# Substitutions in a minibinder against an Acinetobacter FtsK gamma domain-containing protein

The starting design is a 67-residue minibinder, two helices joined by a loop, lying along a helical stretch of an FtsK gamma domain-containing protein from Acinetobacter.

Starting design: GLTPAEQRAIHRQLKAQIQQVMAEVQAVLDDPKSLSPKEAIDFMHGLSYFRRSTNRKIDAALEDMAQ

Target, possibly one domain of the protein: MDISEEDYQKAVAVVRKCLSGSVSNLQRKLYWGYGRAASAIDRMQDEFIVSPMSTSGRRDVYPEETHELWKELQAAKAQAVPEGFVLIKASDRDQEMLELIDQRDHMESQAEELKDKLQALYGVDFGEHSSCNFPFQNAIDYDDSDLVLVPKEPTEAMYIAGIDKRQSGGNTADVYKAMIEAQEQSHV

The predicted pose of the binder on its target:
Amino acid sequence: MDISEEDYQKAVAVVRKCLSGSVSNLQRKLYWGYGRAASAIDRMQDEFIVSPMSTSGRRDVYPEETHELWKELQAAKAQAVPEGFVLIKASDRDQEMLELIDQRDHMESQAEELKDKLQALYGVDFGEHSSCNFPFQNAIDYDDSDLVLVPKEPTEAMYIAGIDKRQSGGNTADVYKAMIEAQEQSHV
Amino acid sequence: GLTPAEQRAIHRQLKAQIQQVMAEVQAVLDDPKSLSPKEAIDFMHGLSYFRRSTNRKIDAALEDMAQ
């Protein structure tokens, strides 16, 4: 549902004033139909203004600081390199991302130092280079396509795929691959 | 759509890879003559590849978090 920015800001103001993420409250306060009110609440969930619906069917209203931290993270992502920005965030995901960025920045500094030392030592210009045929090490040669997120316990689909592969004569490595493929098929 | 748990697992794996690479870079920093000129070129090429791959993964993760 497409909702104007003006209407959205009216909805946010009601949610903040009432401390209620209820679609029906928004409908009553703004004289809106369900579709518009629900769309506004869905967007507020995406922007960390209201929580997901609980098992009891209720939503909390996050502190304004939570939404402000989310906005800062979006701005840092848009810059591609968040420099010197200290983000105060409420979610574990945002904290893990900040730690990863910080660690990457340390690696970049270390890599520049190494470049300078090796250039000084050997007089070699480390300008642009092709990455093919020059592995760093087998343990750290990477391809984005090699990483698959898997659950600690096999899903039913993974289990069935593994059994089917074993029954067709697959070895343990074949079984593992079949289970991983089943998980990739069921990523929802 | 990745779940928060899936996102954290990817981030932990990438952090571990970065830590391993940083340890190897530090070993060379501590003794640069341990690499011949050819080995230094190969090492820096691998490092450049890893840096580009890592930055693409971080950019993708930042885009996903904007959802």

The binder's first helix follows the target from M97 to K117, its loop reaches target L121 and Y122, and its second helix runs back past target L118, A111 and R104. Throughout, residues numbered up to 67 are the binder's and higher ones are the target's. All structures and binding effects here come from computation and remain to be checked by experiment. Each step modifies the template, meaning the best design so far.

Step 1. E24V and E63D alter E24, which grazes target F136, Q137 and I140, and E63, which has no lasting contact. The variant ranks worse than the start. Its placement on the target is uncertain, so contacts cannot explain the drop or assign it to either substitution.

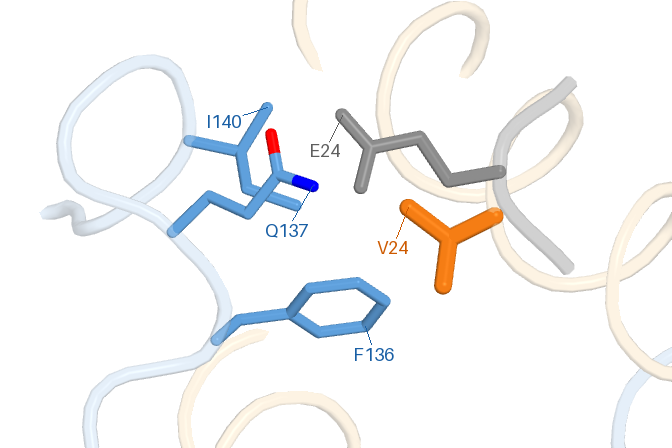
E24V near target F136, Q137 and I140, with the old side chain gray, the new one orange and target residues blue. Here and below, any dashes link polar atoms that lie close in one sampled model; the text counts only contacts that most of the models share.

Step 2. H11I replaces a first-helix histidine resting on target M97. Computed binding goes up sharply, and this becomes the template. I11 lies against E96, M97 and L100, while binder R8 gains a salt bridge to E96. A branched nonpolar side chain probably suits the methionine and leucine surface better than a polar ring does.

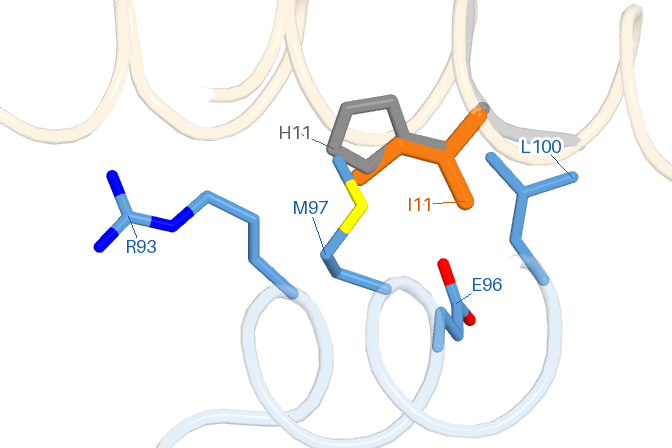
H11I with target R93, E96, M97 and L100.

Step 3. I58M changes a second-helix residue that sits on target L100 and R104. The ranking hardly moves, and the template stays. M58 also reaches I101 as the binder shifts, but the flexibility of methionine may offset that added packing.

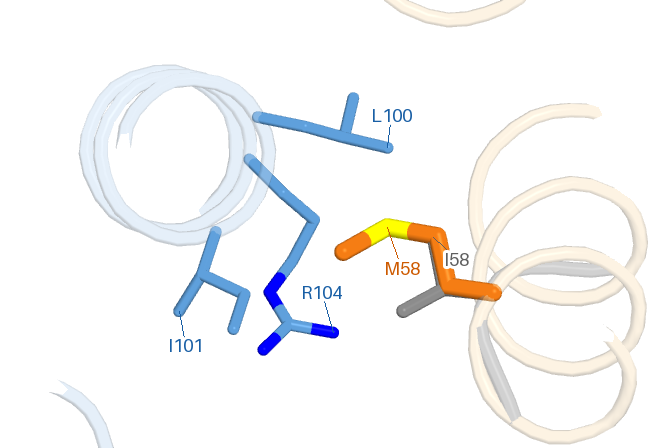
I58M beside target L100, I101 and R104.

Step 4. M22R exchanges a first-helix methionine lying against target H106, M107 and Q110. The result is a better predicted binder and is carried forward. In an adjusted pose, R22 preserves that packing and a backbone hydrogen bond to Q110, and adds side-chain hydrogen bonds to Q103 and Q110. Its long stem appears to stand in for methionine while its tip satisfies the glutamines.

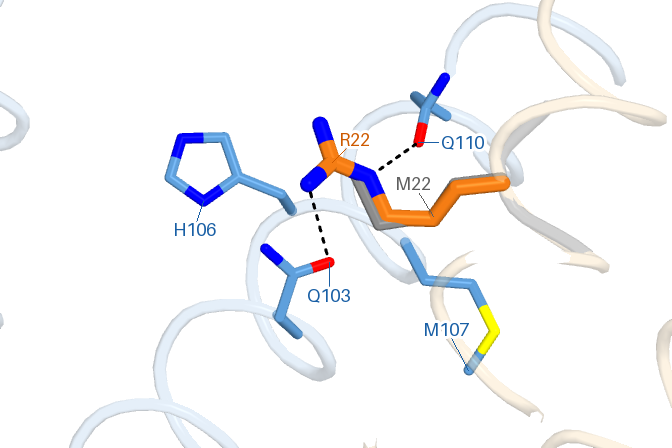
M22R among target Q103, H106, M107 and Q110.

Step 5. A40Y enlarges an alanine, early in the second helix, that touches target L118 and Y122. The modelled interface deteriorates severely. Y40 meets L114 and L118, the binder moves, and its V28, L29 and K33 lose contacts with L114, K117 and L121, respectively. The ring is probably too bulky for this close approach.

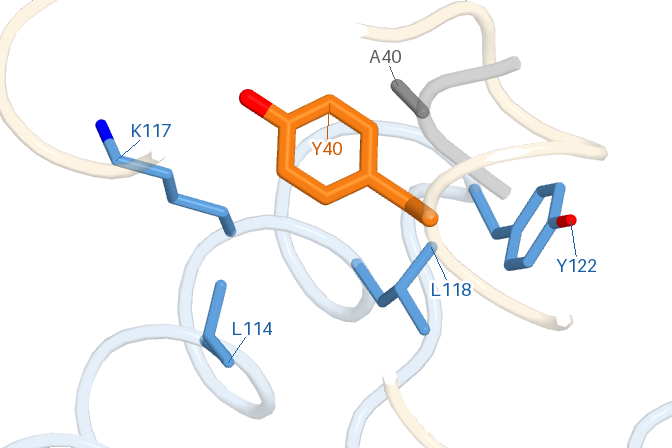
A40Y with target L114, K117, L118 and Y122.

Step 6. R22N shortens the arginine bonded to target Q103 and Q110, and L35W alters a loop residue whose backbone bonds to Y122. Computed binding goes down steeply. N22 still bonds to Q103 but lacks the side-chain bond to Q110, W35 finds no stable partner, and the displaced binder loses contacts near its loop. Either substitution could be responsible.

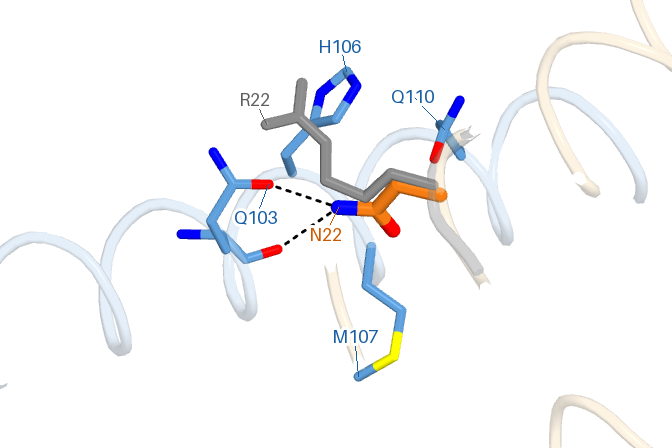
R22N facing target Q103, H106, M107 and Q110.

Step 7. K15F and R51M replace residues that form salt bridges, K15 with target E96 and E99, and R51 with E108 and E112. Predicted binding is essentially level, and neither is kept. F15 rests on E99, L100 and Q103, and M51 on E108, A111, P135 and F136. Nonpolar packing, along with a regained bridge from binder R8 to E96, may compensate for the lost charge pairs.

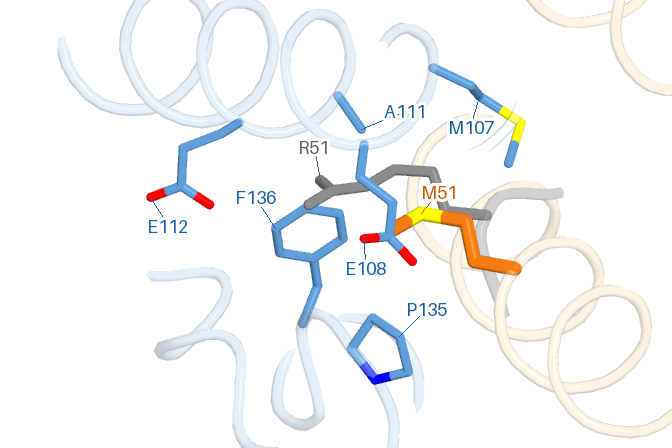
R51M with target M107, E108, A111, E112, P135 and F136.

Step 8. I41V trims a second-helix residue touching target F126 and F136. The variant ranks about even with the template, which is retained. Valine reaches both rings, so the extra carbon of isoleucine seems to add little.

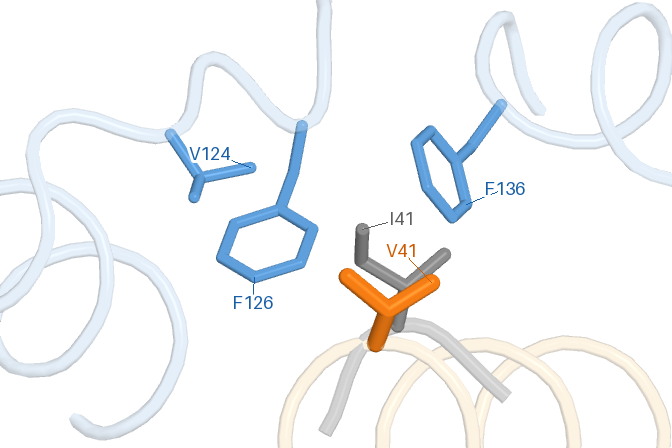
I41V near target V124, F126 and F136.

Step 9. L29R replaces a first-helix leucine set against target Q110, E113, L114 and K117, and S53V a serine that only brushes D144. This is a poorer predicted binder. R29 forms a salt bridge with E113 but no longer packs against Q110 or K117, and V53 has no persistent contact. The bridge may not repay the lost packing, though neither substitution is tested alone.

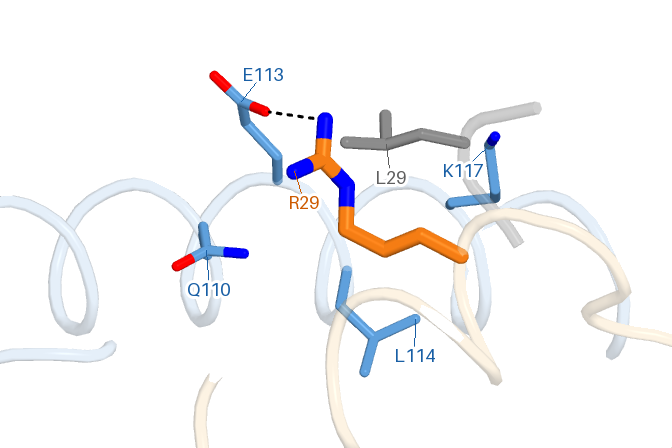
L29R beside target Q110, E113, L114 and K117.

Step 10. L29K changes the same leucine, together with K57M at a second-helix position that skims target D144. The pair ranks far worse. K29 bridges to E113 but loses Q110 and the backbone bond to K117, while M57 touches I163. This again suggests that position 29 prefers leucine to a flexible charged residue, although K57M may share the cost.

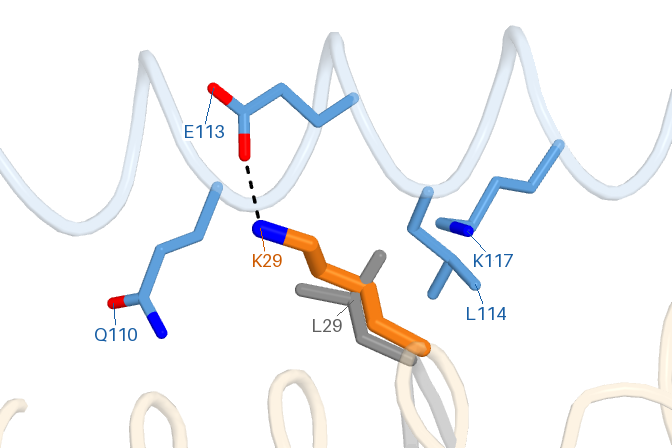
L29K with target Q110, E113, L114 and K117.

Step 11. I18Y puts a ring on the first helix where isoleucine meets target Q103, R104 and M107. Computed binding goes down. Y18 keeps those partners and adds L100, but the pose changes, parting binder Q19 from Q103 and binder R51 from A111. Making room for the ring likely disturbs the fit elsewhere.

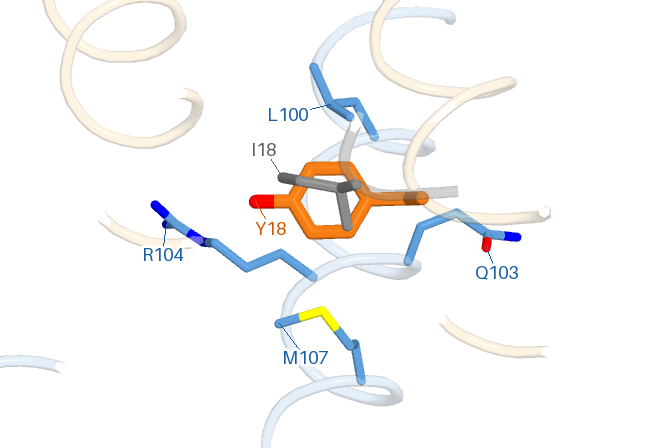
I18Y among target L100, Q103, R104 and M107.

Step 12. M44D replaces a second-helix methionine nestled among target L114, K115, L118 and F126. The variant is a much poorer predicted binder. It cannot be placed reliably, so its contacts are unknown. A short, charged aspartate would plausibly leave this largely hydrophobic patch unfilled and be costly to bury.

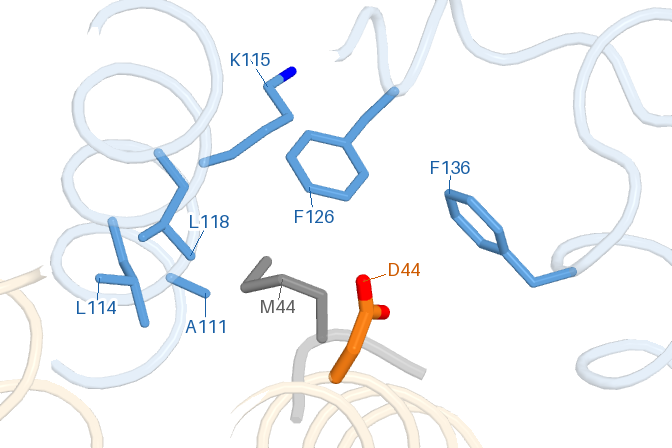
M44D laid onto the template's pose, with target A111, L114, K115, L118, F126 and F136.

Step 13. P4E and A61L alter residues near the binder's two ends, in marginal contact with target R93 and M97, respectively. The modelled interface improves, and both enter the template. E4 now lies against R93 and L61 against M97, and in the shifted pose binder R8 bridges to E96 as K15 lets go of it. Charge attraction at R93 and fuller nonpolar cover of M97 may each help, but their shares cannot be separated.

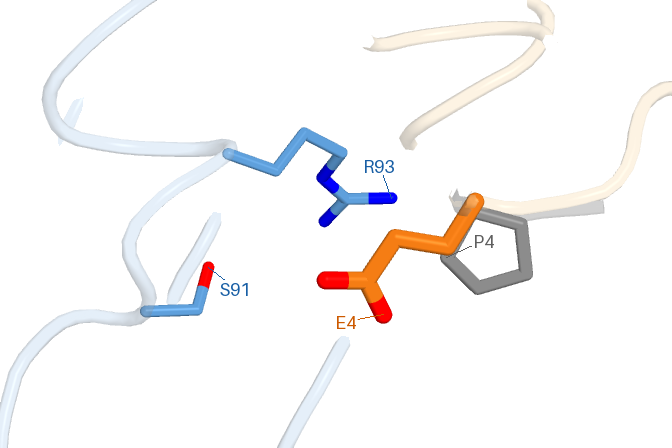
P4E near target S91 and R93.

Step 14. V25I lengthens a first-helix valine resting on target Q110 and L114. Computed binding holds roughly steady, so valine stays. I25 has the same partners despite a change in pose, suggesting that the extra carbon is tolerated without finding new surface.

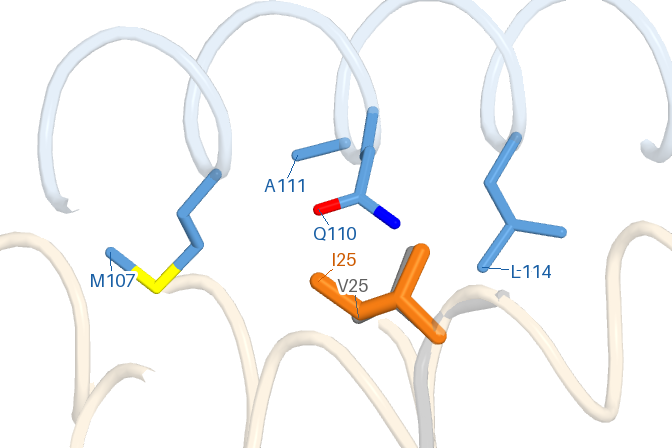
V25I with target M107, Q110, A111 and L114.

Step 15. I18L reshapes the residue on target Q103, R104 and M107, and R22G removes the side chain spanning Q103, H106, M107 and Q110. Together they rank worse. L18 retains its partners, whereas G22 has only the backbone bond to Q110. Losing arginine is the likelier cause, especially as glycine tends to destabilize helices, but I18L may contribute.

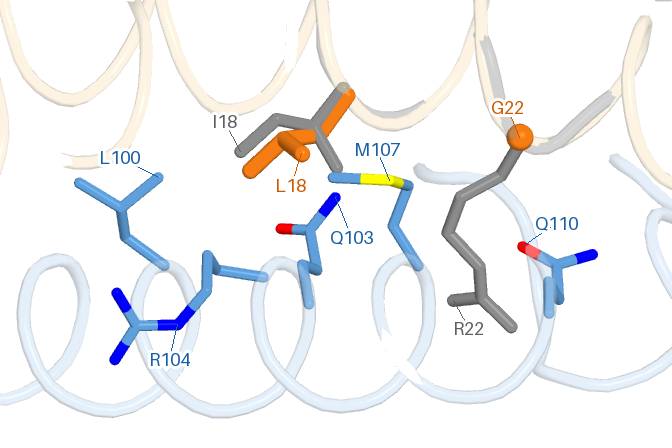
I18L and R22G with target L100, Q103, R104, M107 and Q110.

Step 16. H45R replaces a second-helix histidine touching C132 in a target loop. The ranking is much the same, and the template stands. R45 contacts Y142 instead as the binder shifts, apparently an even trade.

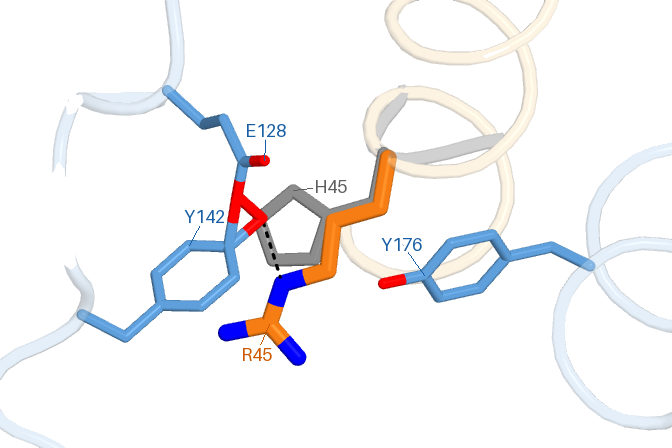
H45R near target E128, Y142 and Y176.

The best design overall comes from step 13. It carries P4E, H11I, M22R and A61L, ranks far better than the start, and has a confidently predicted interface.

Final design: GLTEAEQRAIIRQLKAQIQQVRAEVQAVLDDPKSLSPKEAIDFMHGLSYFRRSTNRKIDALLEDMAQ

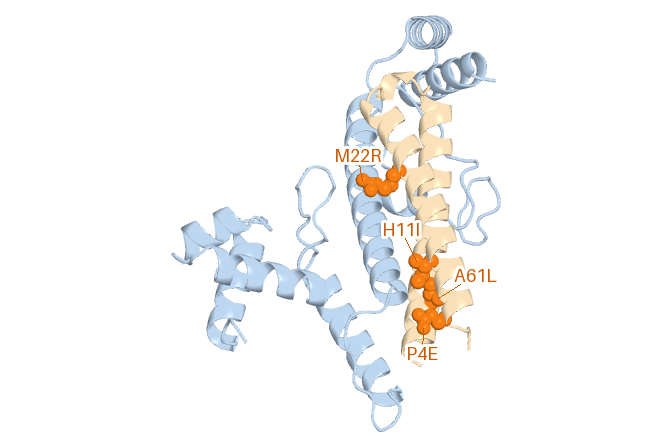
The final complex, with the target pale blue, the binder pale orange and side chains that differ from the start as orange spheres.

Against this target, the predictions favor nonpolar side chains of fitting size along the strip formed by target M97, L100, M107, L114 and L118. On the binder, that means isoleucine at 11, an aliphatic residue at 18, a small one at 40 and methionine at 44. Paired substitutions also point, less firmly, to leucine at 29 and 61 and glutamate at 4. Position 22 does best with arginine, which both packs and hydrogen-bonds to target Q103 and Q110.

Binder positions 25, 41 and 58 accept similar nonpolar residues, 45 accepts arginine, and the salt bridges at 15 and 51 can be traded together for packing. The predictions disfavor tyrosine's bulk at 18 or 40, an acid at 44 and, with less certainty, positive charge at 29 or a short residue at 22.